The target was the hydrogenase maturation protease from Dehalococcoides.

Target sequence: MFFNPGDESPKPILVLGTGNILLSDEGAGVRCVERLSRFPVPEDVELYDGGTAAMDLLDVISGREKMFILDAVHGGDEPGMIYRFRPEDIKTQPKIDISFHQMGLMEILNLAKYHDAMPKDIIIYGIQPGSMAPGFELTPAVDKAVNRVVEMMKEELGIK

Starting minibinder sequence: SIEALARAVRIAAENLENFIAKVRKGSEKAREDLEDLVPTAERIAQEYKENAGDSPEAKRLYEWAKNVVEQAKELLRQ

Computed backbone of the complex, before any changes:
């Protein structure tokens, strides 16, 4: 149980994993956050398992200096392909389809844009899924990609 | 959660009302903001309608948001 004495200042860096771990590779983003949590996380970083509850995230993302979003992303490539992009890049890459359960990630960011300070810097790491079938296991290609994204995040965050 | 979705609906509707007022005063920036927010607000309101049930409070919130979205769309057609 934590007590927050108010919302004066959330941790400046947020690593948000989204997706449904009950649907194989759709859980890849959450798996990234889970695996990353096994390392010593810097004091200025919050890891967050966003699951599929999109609207609950509005307060979580508000006021951050930097946010990393880890999610399954359909970019039209083979399973396990890793995409690194910013929200504004989606406009120039119309085949990227970010699945943010019941409601797209972009709707949350758009609402945040008009409600409060958006995170000042947003980077998305997307992993091309191979299977969305019911199940807890990642396909081999996506499992490797999850490990690769975790290594990239460790570099971004200065984790040894 | 339904509570978070209701809050999102209120935020969307309040912002649309503000932009509508500014567009009526001639703001081109507010018109761009209105165009950008309307599809998001409409999707949020629809999600709320589908999940919030039939309480008088839920119906009132949905109807307010729906009316504001329709006002925004009408204004943008001008």
């Amino acid at each position: 149980m934590f007590f927050n004495p108010g919302d004066e200042s959330p941790k400046p860096i947020l690593v948000l994993g989204t997706g449904n771990i009950l649907l194989s590779d759709e859980g890849a983003g959450v798996r990234c956050v889970e695996r990353l949590s096994r390392f010593p996380v810097p004091e200025d970083v919050e890891l967050y398992d966003g699951g599929t509850a999109a609207m609950d995230l509005l307060d979580v993302i508000s006021g951050r200096e930097k946010m990393f979003i880890l999610d399954a992303v359909h970019g039209g490539d083979e399973p396990g392909m890793i995409y690194r992009f910013r929200p504004e890049d989606i406009k120039t890459q119309p085949k990227i389809d970010i699945s943010f359960h019941q409601m797209g990630l972009m709707e949350i960011l758009n609402l945040a844009k008009y409600h409060d300070a958006m995170p000042k810097d947003i980077i998305i790491y997307g992993i091309q899924p191979g299977s969305m079938a019911p199940g807890f296991e990642l396909t081999p290609a996506v499992d490797k990609a999850v490990n690769r994204v975790v290594e990239m995040m460790k570099e971004e965050l200065g984790i040894k | 959660s339904i509570e978070a979705l209701a809050r999102a609906v209120r935020i969307a509707a309040e912002n649309l009302e503000n932009f509508i007022a500014k567009v009526r005063k001639g703001s081109e920036k507010a018109r761009e903001d209105l165009e950008d927010l309307v599809p998001t607000a409409e999707r949020i309101a629809q999600e709320y309608k589908e999940n919030a049930g039939d309480s008088p409070e839920a119906k009132r919130l949905y109807e307010w948001a729906k009316n504001v979205v329709e006002q925004a769309k009408e204004l943008l057609r001008q």

All structures and binding effects described here were predicted by computation, and none was measured at the bench.

The first mutant carried two swaps in the binder's first helix, A8->V and N15->L. A8 had only grazed the target's M55 and L111, and N15 had hardly reached its Y114. The pair gave a large predicted gain and became the running best. V8 settled against target L58 and I108, and L15 against Y114 and H115. Elsewhere, binder L37 picked up target L111, while S1 lost a hydrogen bond to target D56. The new hydrophobic side chains probably filled loosely packed space, though neither could be credited alone.

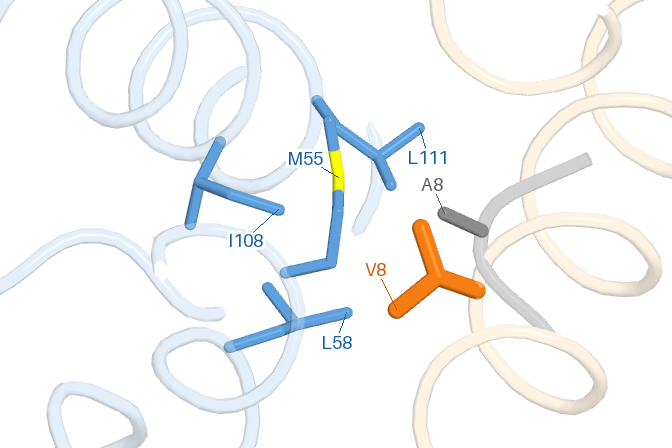
A8->V beside target M55, L58, I108 and L111, with the old side chain in gray, the new one in orange and target residues in blue. Throughout, dashed lines are the polar contacts of just the one model drawn; the text goes by what most predictions agree on, which may be fewer bonds.

Next came R7->H, at a first-helix arginine that formed a salt bridge with target D59. Predicted binding was much weaker, and the binder could no longer be placed reliably on the target. Histidine is shorter than arginine and mostly uncharged, so it probably could not maintain the bridge.

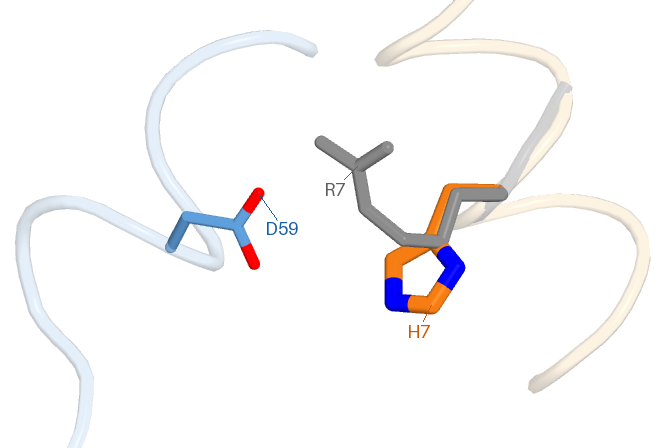
R7->H overlaid on the earlier design's pose, with target D59.

A12->L and L37->P changed both interface helices. Binder A12 had just brushed target L111, while L37, in the second helix, lay against L111 and Y114. This mutant was far inferior by the score and yielded no trustworthy complex. Proline may have distorted the helix, or leucine may have crowded a space suited to alanine.

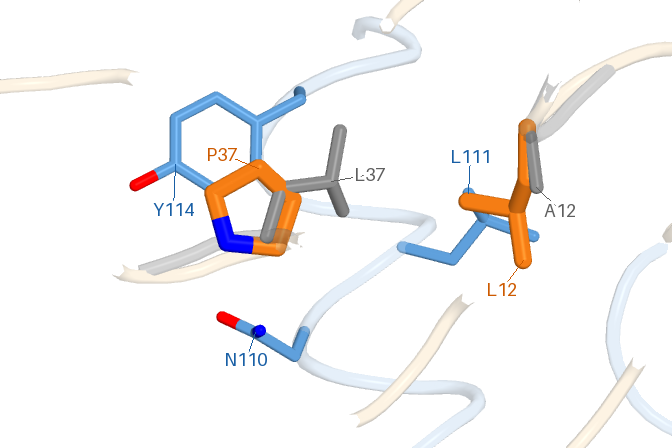
L37->P and A12->L superimposed on the earlier pose, with target N110, L111 and Y114.

In the second helix, T40->Y was paired with R43->S. Both original residues rested on target E107, with T40 also hydrogen bonding to target N110 and R43 forming a salt bridge to E107. The result was a large predicted loss, with no dependable binding geometry. A bulky ring may not have fitted where threonine sat, and serine could not have supplied arginine's reach or charge.

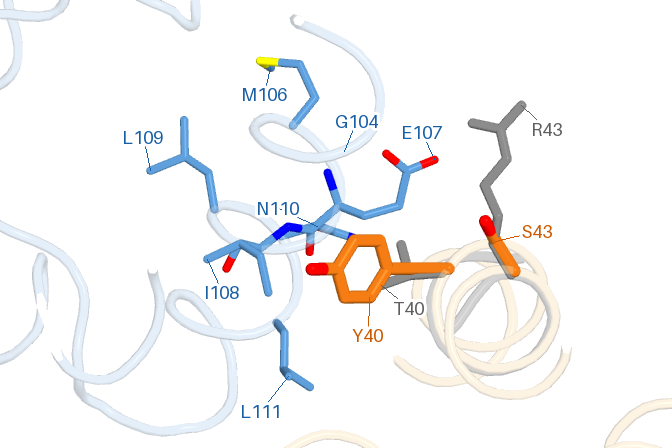
T40->Y and R43->S on the earlier pose, near target E107, N110 and L111.

The swaps I11->S and L15->M altered neighboring turns of the first helix, where I11 touched target L111 and H115, and L15 touched Y114 and H115. Together they were predicted to be strongly deleterious, and the binder's position became uncertain. Methionine preserves hydrophobic character, which made the small, polar serine the likelier culprit, but the two effects were not separated.

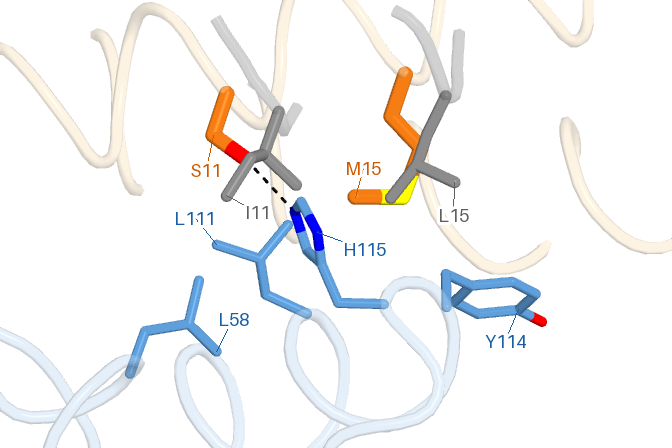
L15->M and I11->S facing target L58, L111, Y114 and H115.

I11->L then changed only the isoleucine that lay against target L111 and H115. Predicted binding was weaker than for the running best. L11 kept H115 but let go of L111, and the effect spread: binder L15 lost target H115, and binder L37 lost target L111. Since leucine and isoleucine are the same size, the difference probably lay in how their branching fitted this surface.

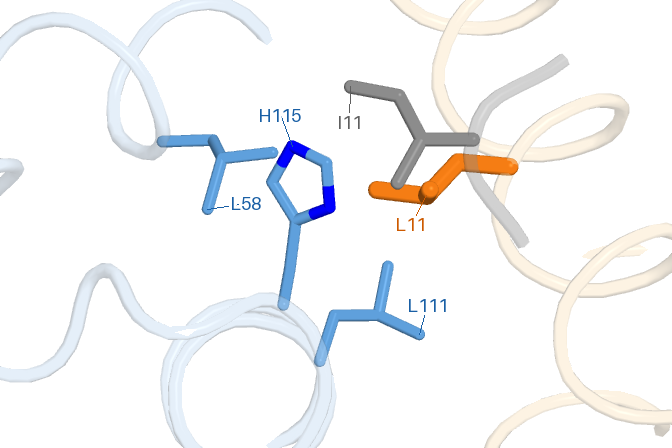
I11->L with target L58, L111 and H115.

Another mutant combined A4->E and F19->G, toward opposite ends of the first helix. A4 had sat against target D56, and F19 against target Y114. It ranked far below the running best by the score, and no reliable interface emerged. Glutamate would plausibly be repelled by the target's D56 and D59, while glycine removes a packing side chain and tends to loosen a helix. Either could have contributed.

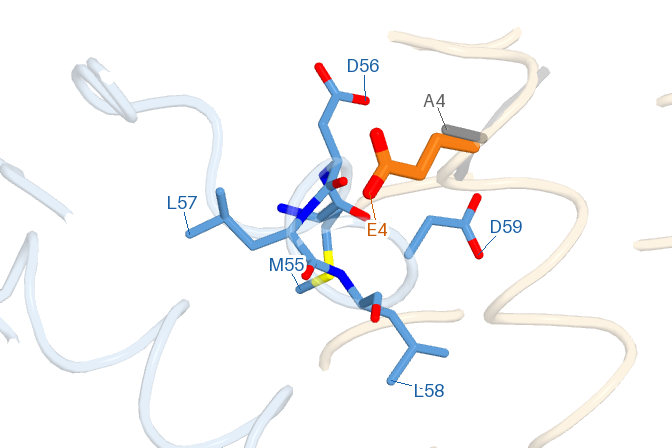
A4->E placed on the earlier pose, alongside target M55, D56, L58 and D59.

L5->V and I11->V each trimmed a first-helix side chain by one carbon. L5 had contacted target M55, and I11 target L111 and H115. The pair was predicted to be deleterious. Both valines retained their predecessors' partners, so the contacts did not explain the loss. Looser packing or valine's lower helix propensity might have been responsible.

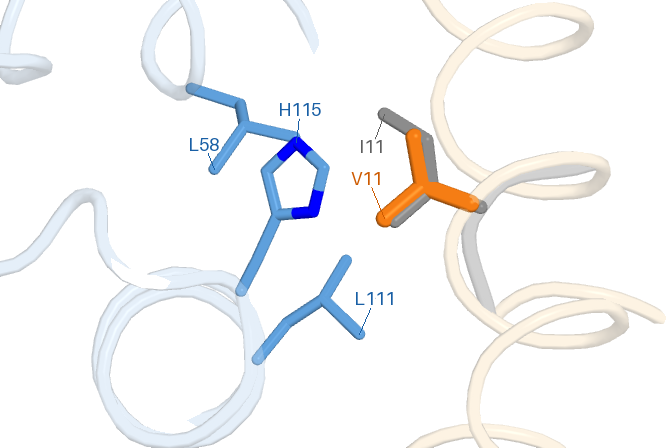
I11->V next to target L58, L111 and H115.

V8->A and L15->S revisited the binder positions changed in the first mutant. V8 was in contact with target L58 and I108, and L15 with Y114 and H115. A large predicted loss followed, leaving the binding mode unresolved. This agreed with the idea that hydrophobic bulk was needed at one or both sites.

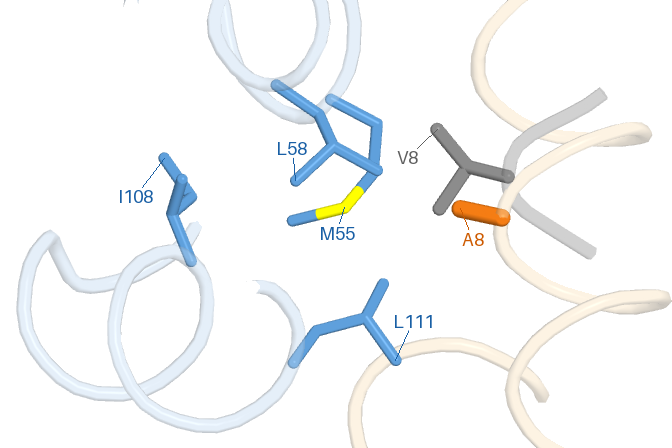
V8->A among target M55, L58, I108 and L111.

R7->E reversed the charge of the binder residue paired with target D59. The mutant was inferior by the score. E7 made no persistent contact with the target, as might be expected of one carboxylate facing another. Both swaps at this position pointed to a useful salt bridge, although the contacts did not reveal why histidine had cost more than glutamate.

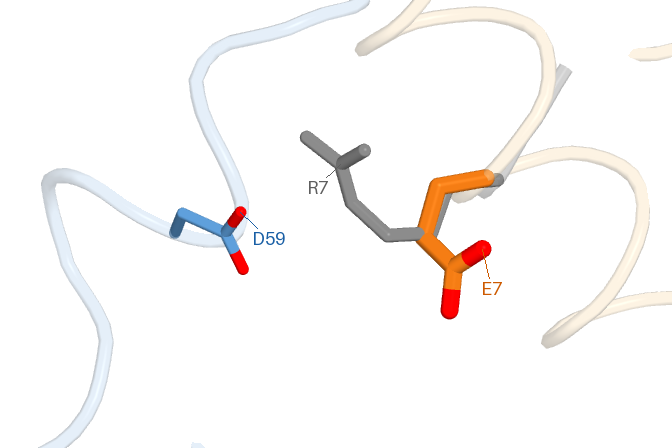
R7->E opposite target D59.

L37->F and R43->K were made together in the second helix. L37 had leaned on target L111 and Y114, and R43 had lain along target E107 in a salt bridge. Predicted binding was stronger, and both swaps joined V8 and L15 in the running best. F37 and K43 kept the same partners. Binder V8 gained target L111, while L15 lost target H115 and D36 lost a backbone hydrogen bond to target N110. The aromatic ring may have filled the space beside Y114 more fully, but lysine's share was unknown.

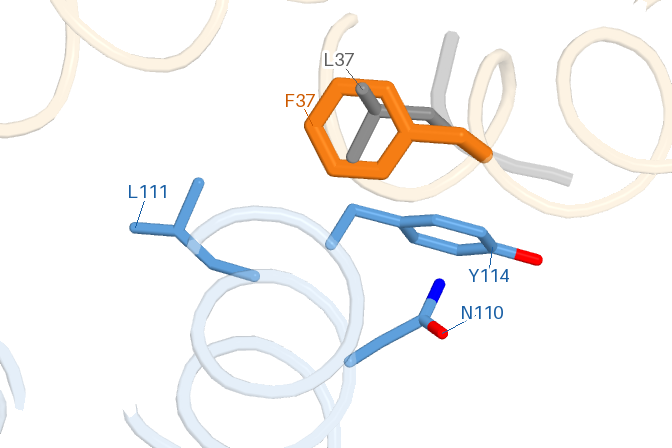
L37->F with target N110, L111 and Y114.

F37->M replaced that ring, which rested on target L111 and Y114, with a flexible chain. This brought a predicted loss. M37 held both partners and also reached target N110, so touching more residues was no guarantee of a better fit. A flat, rigid ring probably suited this patch better and gave up less freedom on binding.

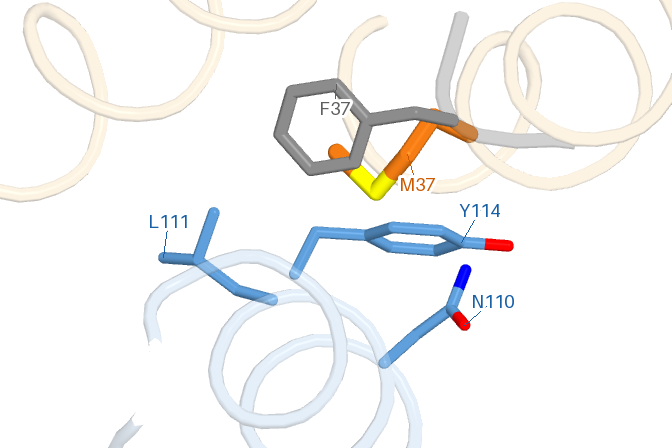
F37->M beside target N110, L111 and Y114.

T40->F was a lone swap at the binder threonine that nestled against target E107 and N110 and hydrogen bonded to the latter. It was predicted to be highly deleterious, and the complex could not be modelled with confidence. Phenylalanine lacks the hydroxyl and needs much more room. The result suggested that the ring at position 40 might also have sufficed to cause the earlier loss with T40->Y and R43->S.

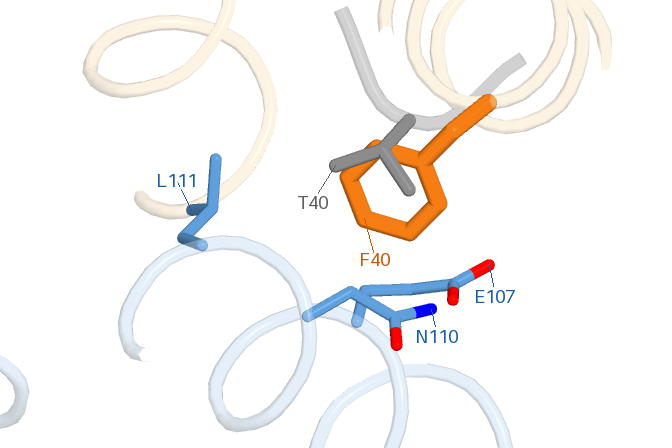
T40->F near target E107, N110 and L111.

D36->L and F37->D reversed the pattern of charge and hydrophobicity at adjacent binder positions. D36 had formed a salt bridge with target K113 and had both touched and hydrogen bonded to Y114, while F37 covered target L111 and Y114. Predicted binding became far weaker, with no well-defined placement. Leucine could not make aspartate's polar interactions, and a carboxylate at 37 would probably be costly to bury against a hydrophobic surface.

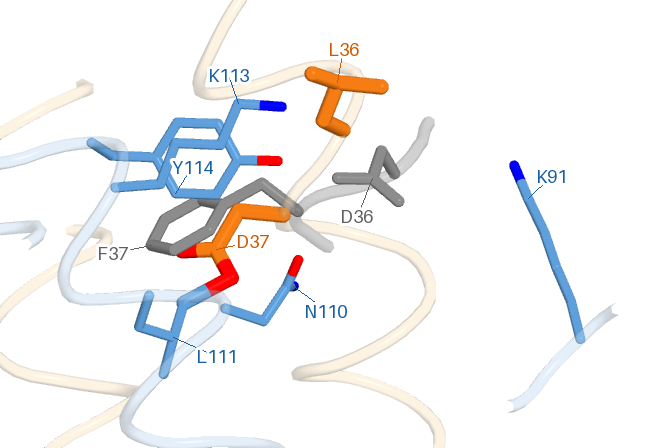
D36->L and F37->D with target N110, L111, K113 and Y114.

L5->Y and V8->F put aromatic rings into the first helix, where L5 met target M55 and V8 now met target L111. The predicted loss was large. Y5 left M55 for target Q102 and M103, and F8 spread across A54, L58, M103 and L111. Meanwhile binder A4 shifted from target D56 to M55, and S1 lost its backbone hydrogen bond to D56. The added bulk seemed to have levered the start of the helix out of position.

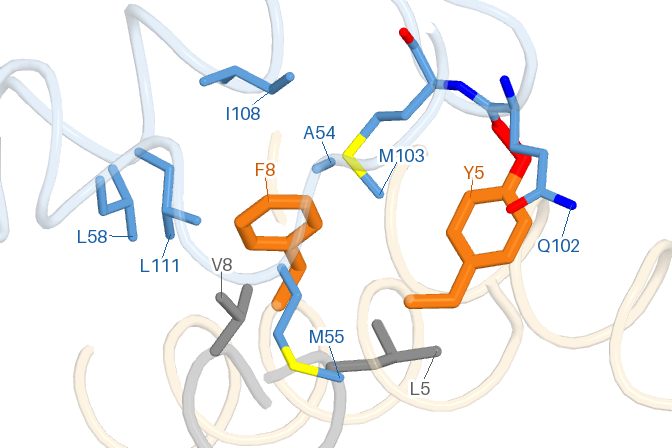
V8->F and L5->Y amid target A54, M55, L58, Q102, M103 and L111.

K43->Y exchanged the second-helix lysine, which lay against target E107 and formed a salt bridge with it, for an uncharged ring. The swap was predicted to be beneficial and was carried into the running best. Y43 still touched E107 and extended to target M55 and G104. Binder I44 gained contact with target L111 as binder I11 lost it. Broader packing apparently outweighed the salt bridge, perhaps because charge pairs exposed to water often contribute little.

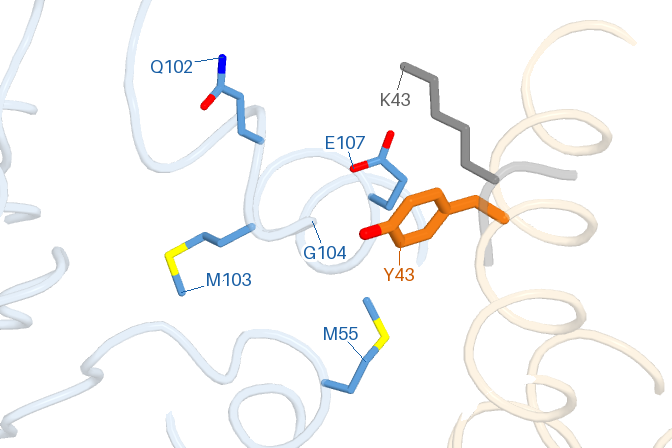
K43->Y with target M55, Q102, M103, G104 and E107.

D36->N and T40->Q introduced two amides into the second helix. D36 had paired with the charge of target K113 and hydrogen bonded to Y114, and T40 had sat against target E107 and N110, hydrogen bonding to N110. By the score this mutant was greatly inferior, and it gave no credible docking arrangement. Polarity alone seemed insufficient: asparagine lacks the charge for K113, and glutamine, like the rings tried at 40, may have been too large.

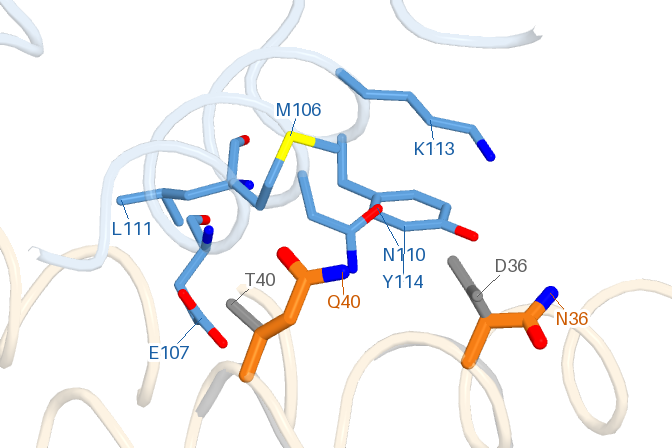
T40->Q and D36->N mapped onto the earlier pose, with target E107, N110, K113 and Y114.

F19->M changed the first-helix phenylalanine that touched target Y114. It was predicted to be roughly neutral, so the running best kept F19. M19 also reached Y114, and binder I11 regained target L111. Unlike position 37, this site appeared to accept a flexible hydrophobic chain about as well as a ring.

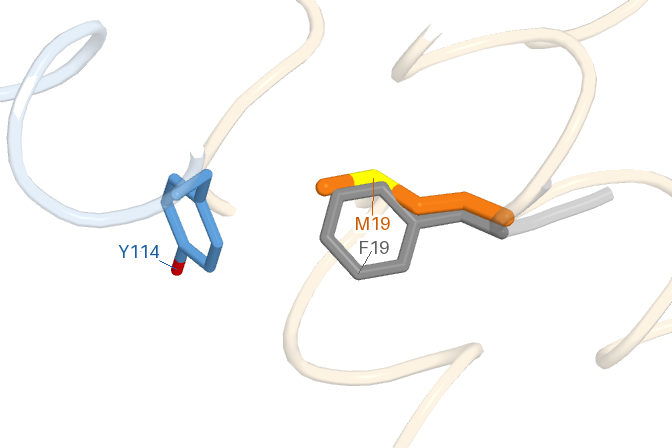
F19->M beside target Y114.

The best design overall was the one produced by K43->Y. It differed from the start by A8->V, N15->L, L37->F and R43->Y, and it had much stronger predicted binding than the start, with a confidently modelled interface.

Final sequence: SIEALARVVRIAAELLENFIAKVRKGSEKAREDLEDFVPTAEYIAQEYKENAGDSPEAKRLYEWAKNVVEQAKELLRQ

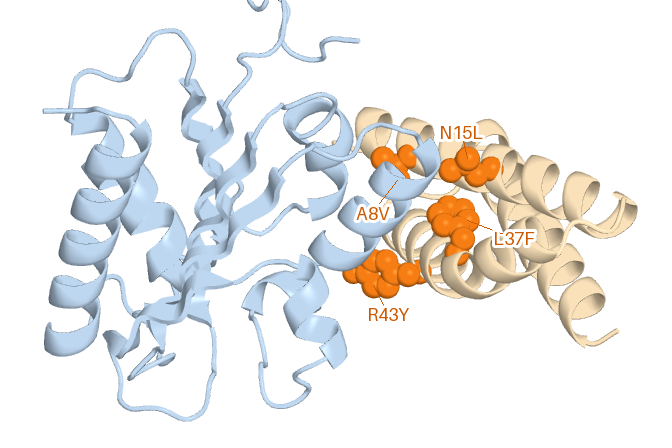
The whole final complex, with the target in pale blue, the binder in pale orange and side chains that differ from the start as orange spheres.

Taken together, the predictions favored two helices laying well-fitted hydrophobic side chains over the target's M55, L58, L111, Y114 and H115. On the binder's first helix, that meant leucine at 5, valine at 8, isoleucine at 11 and leucine at 15, with either phenylalanine or methionine at 19. On the second, it meant phenylalanine at 37 against target L111 and Y114, and tyrosine at 43 spanning target M55, G104 and E107. Binder S1, D33 and I44 also made contact but were never varied.

Around that core, the predictions favored specific polar partners: binder R7 for target D59, binder D36 for target K113 and Y114, and the compact binder T40 for target N110. Single swaps argued against histidine or glutamate at 7, leucine at 11, methionine at 37 and phenylalanine at 40. Paired swaps, where the cause was less certain, argued against rings at 5 and 8, shrinking the first helix's hydrophobic side chains, acids at 4 or 37, removing the charge at 36, and proline or glycine within the helices. Added bulk was favored only where the target seemed to have room for it.